# Substitutions in a minibinder against a VapC family toxin

The binder covers a patch of its target where a helix lies beside several strands and the two ends of the chain. The patch mixes nonpolar side chains with charged ones, including lysines and arginines along the helix. The target is a VapC family toxin from a type II toxin-antitoxin system of Myxococcota, and the binder is a helical miniprotein of 72 residues.

Target sequence: MRIVLDAGALIALERRDKRLWSVLKLAATRRDDVLVPSTVVAQVWRGTRRQASLARALDQCVITGFDGMARDVGLLCGRTRTTDICDAHVALVATRSGDILYTGDPDDLEPLIAVCSGAAPVILPC

Starting binder: GEEEEEKEERRAIRIFYEFLAEFGEEANDSSSKSSKEYLEEFREYAKENGVPEDAIEEFEDEFKEILDELRQ

Folding the sequences together gives this model.
């Protein structure tokens, strides 16, 4: 399994949400990949001491690069008339590489995922 | 066959991730539900989502072991 996290999922991990930490422990035990788009890291990372739990969570994740996807993100934004490059990056990572997407706002991600080519992930709120 | 069994296995694993997302607070809180009670709820959830009982039974020991680790 490959599991994709958006900013809402990272915020939940920072707050020590038991549901999301259980998901990380299951993934570690099964050796499933947990993918975080690099733009999502930029959305939430501030380098504060309160982020120690988030830092530990990110150490268990594969950070998915933006540079190779930059033009595709731009095309998705143009096609859907959004300026939210981070949500577009999430949608592309999720449809290209994800089996499951944990998102803080499924309503924002579903329209972007619907226009992506590739298999839609199972979208789970957090 | 083997292809169908592999698809059912992947479905069971996906359902477990879904169950944890919906009911993960109880997974970490043995004071609210025993591990046995929590696993019984997983079995019912998996059946409702069309997971064959054979696939559930095959992975039940693995899921119990993971749950016990979560509750440490």
């Amino acid at each position: 399994m490959r599991i994709v996290l958006d900013a809402g999922a990272l915020i939940a991990l920072e707050r020590r949400d038991k549901r999301l930490w259980s998901v990380l422990k299951l993934a570690a035990t099964r050796r499933d990949d947990v993918l975080v788009p690099s733009t999502v890291v930029a959305q939430v990372w501030r380098g504060t001491r309160r982020q120690a739990s988030l830092a530990r969570a990110l150490d268990q994740c594969v950070i998915t690069g933006f540079d190779g996807m930059a033009r595709d993100v731009g095309l998705l934004c143009g096609r859907t008339r959004t300026t939210d490059i981070c949500d577009a990056h999430v949608a592309l990572v999720a449809t290209r590489s994800g089996d499951i997407l944990y998102t803080g706002d499924p309503d924002d991600l579903e329209p972007l995922i619907a226009v992506c080519s590739g298999a839609a992930p199972v979208i789970l709120p957090c | 066959g083997e292809e169908e069994e592999e698809k059912e296995e992947r479905r069971a694993i996906r359902i477990f991730y879904e169950f944890l997302a919906e009911f993960g607070e109880e997974a970490n809180d043995s004071s609210s539900k025993s591990s046995k009670e929590y696993l019984e709820e997983f079995r019912e959830y998996a059946k409702e989502n069309g997971v064959p009982e054979d696939a559930i039974e095959e992975f039940e020991d693995e899921f119990k072991e993971i749950l016990d680790e979560l509750r440490q």

Every structure and binding outcome described here is predicted, and none is measured.

At the start, binder helix 1 supplies most of the interface, with its Y17 nestled among target M1, I3, V23, L26, A27, D32 and I100. Helix 2 meets the target helix near K18, and helix 4 follows it from S22 to R30. Each variant makes one substitution in the incumbent, the best design so far, and is compared with it.

## G to F at position 24

The calculation is indifferent to this substitution in helix 2, so G24 stays. Glycine only grazes target R19 and S22, whereas phenylalanine rests against both. Among other shifts, binder N28 loses its hydrogen bond to target S22, and binder E62 loses its salt bridge to target R30. The added packing may be offset by these polar losses.

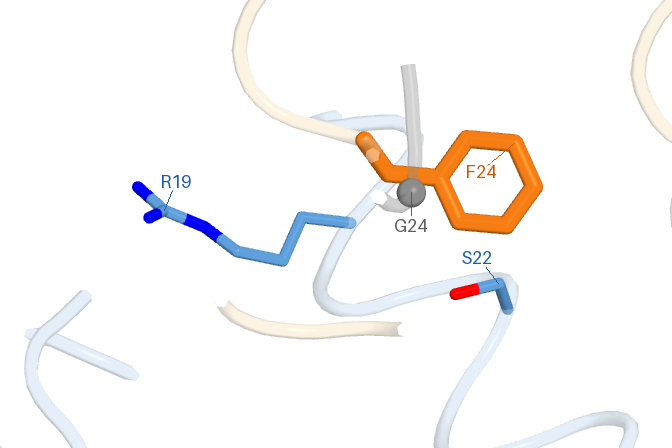
G to F at position 24 beside target R19 and S22, with the old side chain gray, the new one orange and target residues blue. The close-ups each come from a single predicted structure, whose polar contacts are dashed; the text follows the consensus of the predictions, so the two can differ.

## I to F at position 66

This helix 4 variant is strongly favored by the calculation and becomes the incumbent. Isoleucine lies against target L26 and T29, while phenylalanine lies against K25 and L26. A broad ring plausibly covers the leucine and the hydrocarbon stem of the lysine more fully. Elsewhere, binder R10 gains packing with target M1 and binder E62 with target R30, although binder L70 eases away from target S22.

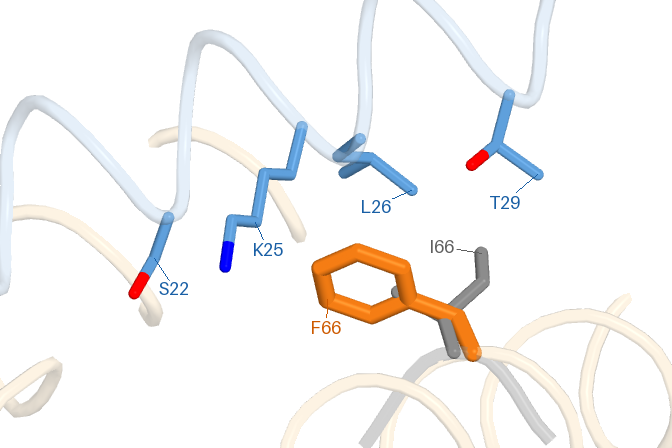
I to F at position 66, with target S22, K25, L26 and T29.

## R to E at position 14

Reversing this charge in helix 1 is neither favored nor disfavored, and the incumbent stands. Arginine contacts target M1, I100 and V122, while glutamate keeps M1 and I100 but misses V122. These partners have nonpolar side chains, which may be why the sign of the charge matters little.

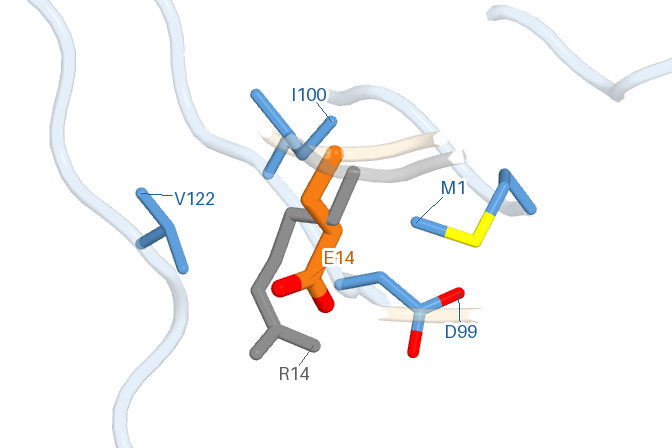
R to E at position 14, with target M1, D99, I100 and V122.

## L to I at position 70

The calculation disfavors isoleucine near the end of helix 4, so L70 remains. Leucine brushes target S22 and K25. Isoleucine presses more closely on K25, but packing is lost between binder R14 and target M1 and between binder E62 and target R30. Isoleucine branches at its beta carbon, next to the backbone, and that shape may suit this helix less well.

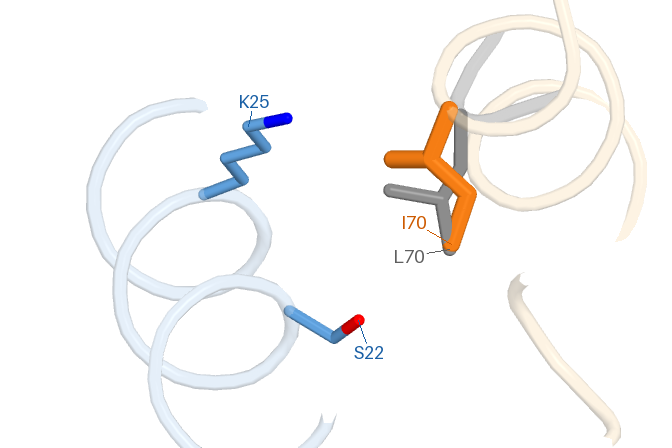
L to I at position 70, with target S22 and K25.

## E to L at position 25

Leucine at this helix 2 position is strongly disfavored and is not kept. Glutamate makes light contact with target R19, whereas leucine skims K18. Binder N28 also loses its packing with target K18 and its hydrogen bond to target S22. Removing a negative charge beside a basic patch, and loosening N28, could both contribute.

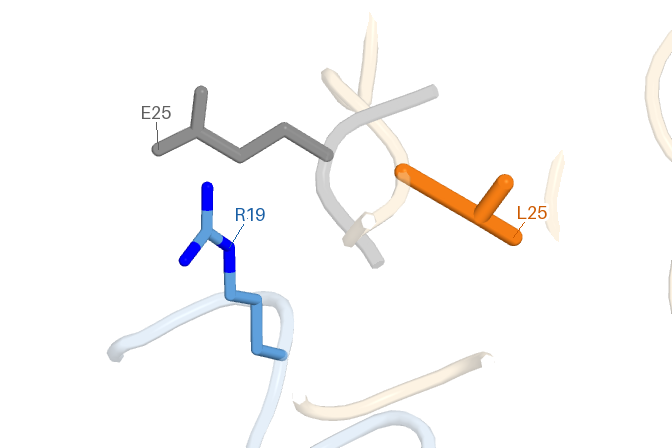
E to L at position 25, with target R19.

## E to F at position 18

This helix 1 substitution is disfavored by the calculation, leaving E18 in place. Both side chains lie against target L124, and no other contact changes. An aromatic ring might seem the better partner for a leucine, and the contacts do not explain why it fares worse.

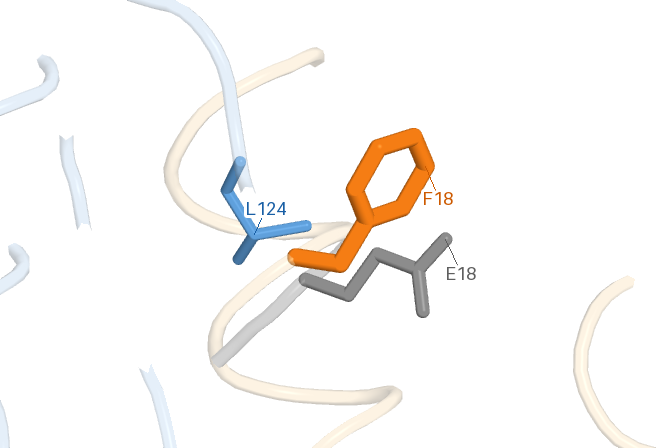
E to F at position 18, with target L124.

## L to V at position 20

The calculation strongly disfavors valine here in helix 1, and the binder keeps its leucine. Leucine rests on target L26, while valine touches S22, V23 and L26. Other contacts appear too, but binder Y17 loses its hydrogen bond to the backbone of target A27. A shorter, beta-branched side chain may alter how the helix sits, so touching more residues need not mean a better fit.

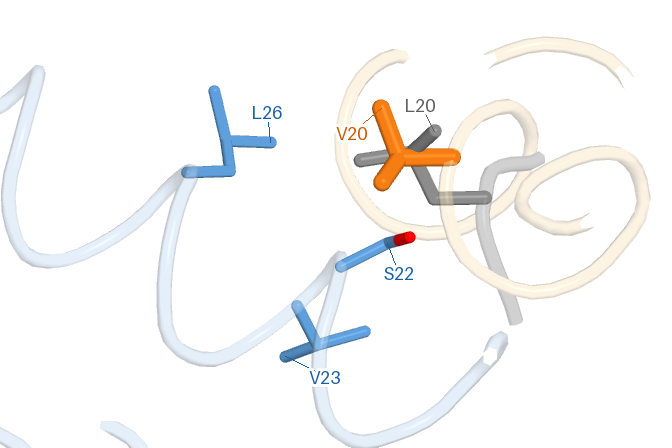
L to V at position 20, with target S22, V23 and L26.

## L to V at position 70

Valine in this helix 4 position is strongly disfavored and is set aside. It exchanges leucine's glancing contacts with target S22 and K25 for firmer contact with K25, while binder F66 gains target S22. Those changes do not account for the penalty. Like isoleucine, valine is beta-branched, and its still lower tendency to form helices offers a possible reason.

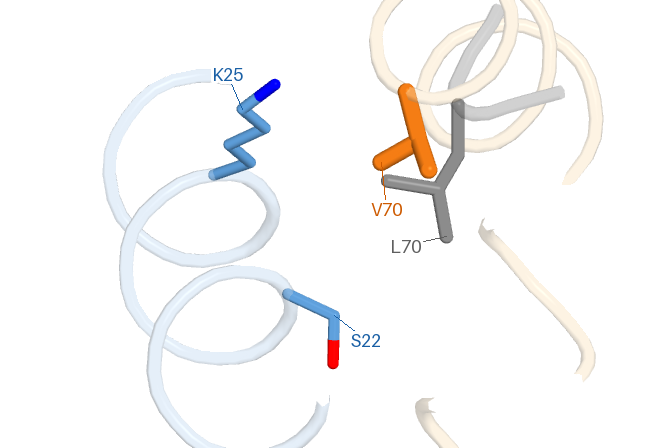
L to V at position 70, with target S22 and K25.

## A to H at position 21

Histidine in helix 1 is favored by the calculation and joins F66 in the incumbent. Alanine contacts target Y102 and makes a backbone hydrogen bond to target R19. Histidine keeps the Y102 contact and, in place of that bond, forms one to the backbone of target P125. Its ring can both pack and hydrogen-bond, which probably helps it use a part of the surface that alanine cannot reach.

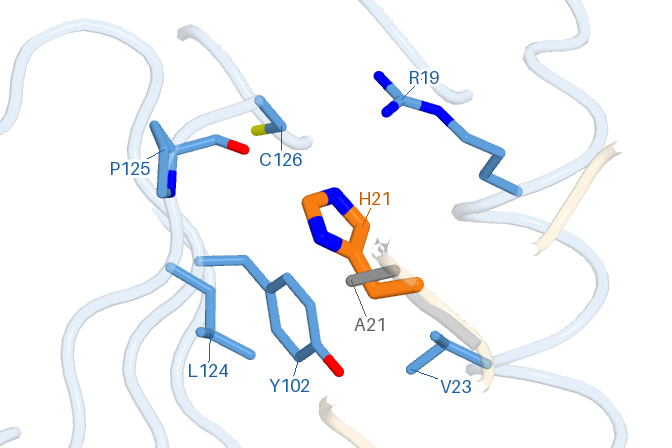
A to H at position 21, with target R19, V23, Y102, L124, P125 and C126.

## R to I at position 14

The calculation favors this helix 1 substitution, which is carried forward with H21 and F66. Isoleucine meets the same target residues as arginine, M1, I100 and V122, while binder H21 gains contact with target L20 and V23. Since glutamate makes little difference here, the likely benefit lies in presenting an uncharged, nonpolar side chain to a nonpolar patch. Beta branching is evidently acceptable at some helical positions.

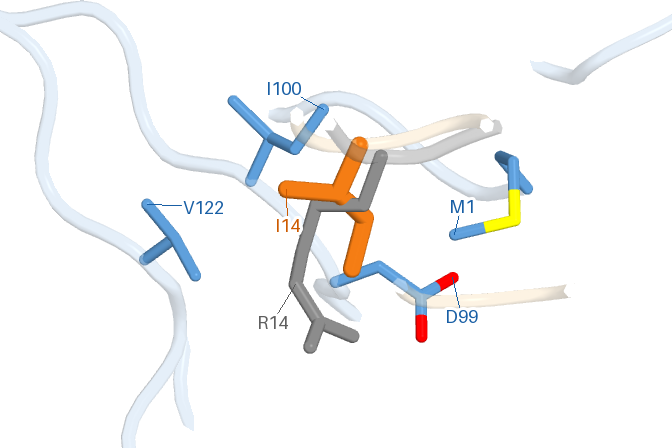
R to I at position 14, with target M1, D99, I100 and V122.

## E to R at position 62

This charge reversal in helix 4 is strongly disfavored, so E62 stays. Glutamate lies along target R30 and forms a salt bridge with it, whereas arginine finds no lasting contact with the target. The substitution probably turns an attraction into a repulsion. Unlike position 14, this position has a charged partner in direct contact.

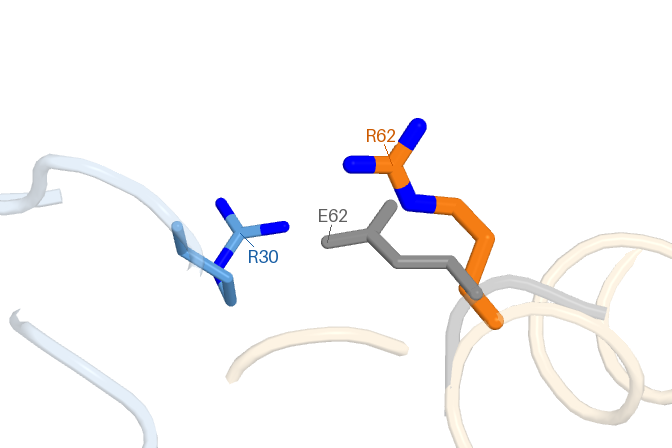
E to R at position 62, with target R30.

## L to V at position 20, revisited

With I14 and H21 now present, valine is again strongly disfavored and the incumbent is unchanged. This time leucine and valine both contact target S22 and L26. Despite gains elsewhere, binder Y17 once more loses its hydrogen bond to the backbone of target A27. The recurrence supports the idea that binder L20 helps to seat helix 1.

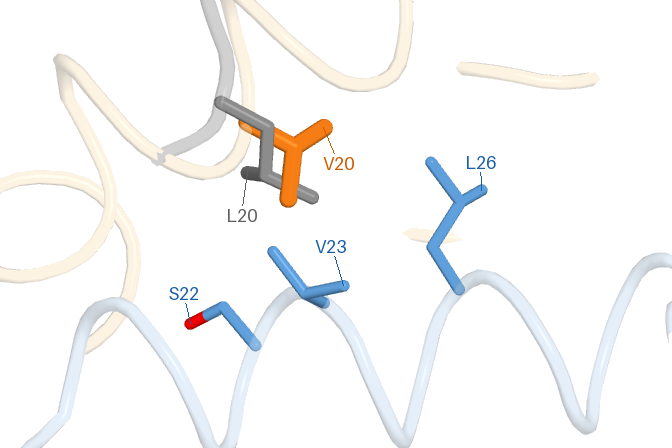
L to V at position 20, with target S22, V23 and L26.

## N to K at position 49

The calculation shows no real preference between these residues, and N49 is retained. The position lies in helix 3, where neither side chain makes consistent contact with the target. The added charge is presumably too far from the interface to matter.

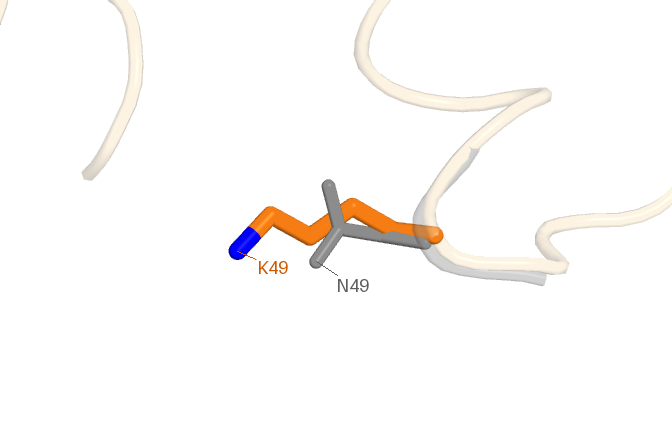
N to K at position 49, with no target residue near enough to be drawn.

## L to V at position 70, revisited

On the current incumbent, the calculation still strongly disfavors valine, so L70 stays. Leucine lightly touches target S22 and K25, and valine only grazes K25. So small a difference explains little, which leaves an effect on helix 4 itself as a reasonable guess.

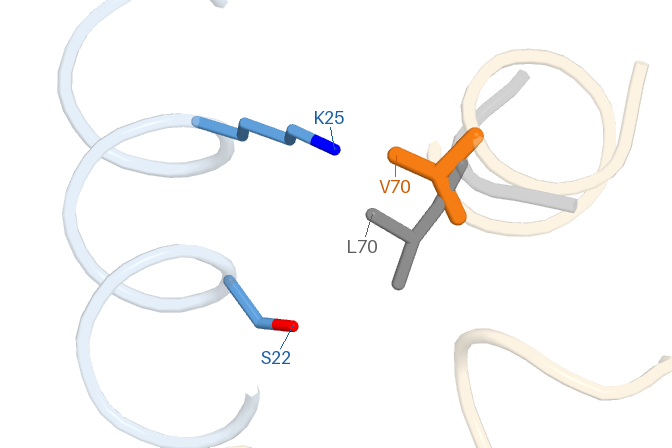
L to V at position 70, with target S22 and K25.

## S to D at position 30

Aspartate in this binder loop is disfavored and is not carried forward. Neither it nor serine has a persistent partner on the target, so the contacts give no explanation. A change in the loop's preferred shape is one possibility.

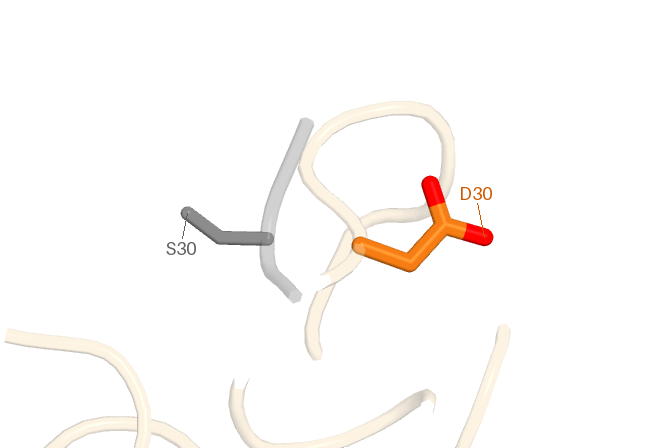
S to D at position 30, with the old binder laid onto the new pose and no target residue near enough to be drawn.

## F to G at position 66

Removing this side chain from helix 4 is strongly disfavored by the calculation, and F66 remains. The ring covers target K25 and L26, whereas glycine scarcely reaches L26 and T29. New contacts elsewhere, including a hydrogen bond from binder E69 to target T29, do not compensate. Lost nonpolar packing and glycine's flexibility probably both count against it.

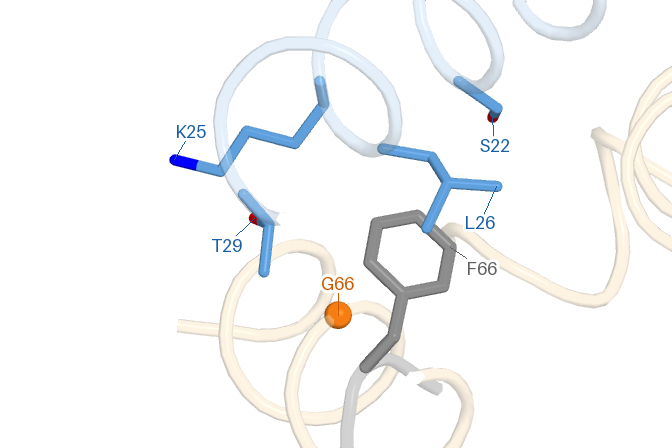
F to G at position 66, with target S22, K25, L26 and T29.

## R to I at position 10

The calculation strongly disfavors this helix 1 variant, and R10 is kept. Both residues contact target M1, but the interface shifts farther along the helix. Binder Y17 loses its backbone hydrogen bond to target Y102, and binder H21 leaves target R19 and L20 while gaining a hydrogen bond to the backbone of target P125. That rearrangement may be why a substitution favored at position 14 is costly just one turn away.

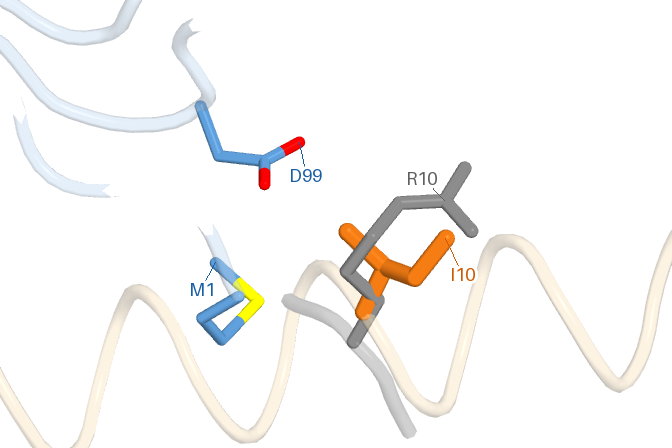
R to I at position 10, with target M1 and D99.

## The final design

The best design combines I to F at position 66, A to H at position 21 and R to I at position 14. It is strongly favored over the starting binder, and its interface is predicted with confidence.

Final binder: GEEEEEKEERRAIIIFYEFLHEFGEEANDSSSKSSKEYLEEFREYAKENGVPEDAIEEFEDEFKEFLDELRQ

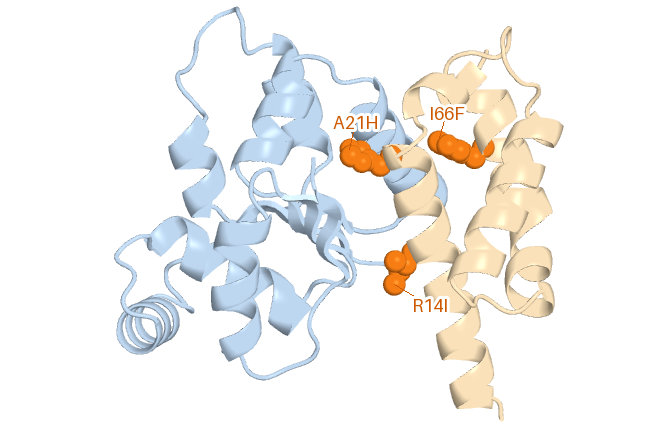
The final complex, with the target pale blue, the binder pale orange and the side chains that differ from the start shown as orange spheres.

## What this target wants from a binder

The predictions favor a largely nonpolar face on helix 1, centered on binder Y17. This tyrosine sits in the target's hydrophobic patch and hydrogen-bonds with target A27, D32 and Y102, although no variant tests it directly. Around it, the preferred residues are isoleucine at position 14 against target M1, I100 and V122, leucine at 20 against target S22 and L26, and histidine at 21. In the final model that histidine contacts target R19, L20, V23, Y102 and C126 without the P125 hydrogen bond, so its reach may matter more than that bond.

Along the target helix, the predictions favor an aromatic ring at binder position 66 over target K25 and L26, and glutamate at 62 opposite target R30. They also favor keeping binder E25 near the basic target residues K18 and R19, where binder N28 touches K18 and hydrogen-bonds to target S22.

The substitutions to avoid, according to the calculation, are valine at binder position 20, beta-branched residues at 70, glycine at 66, arginine at 62 and aspartate at 30. Replacing a charge with a hydrophobic side chain is favored at position 14 but disfavored at 10, 18 and 25. Overall, the predictions reward added packing at particular sites, with the salt bridge and the hydrogen bonds around binder Y17 left intact.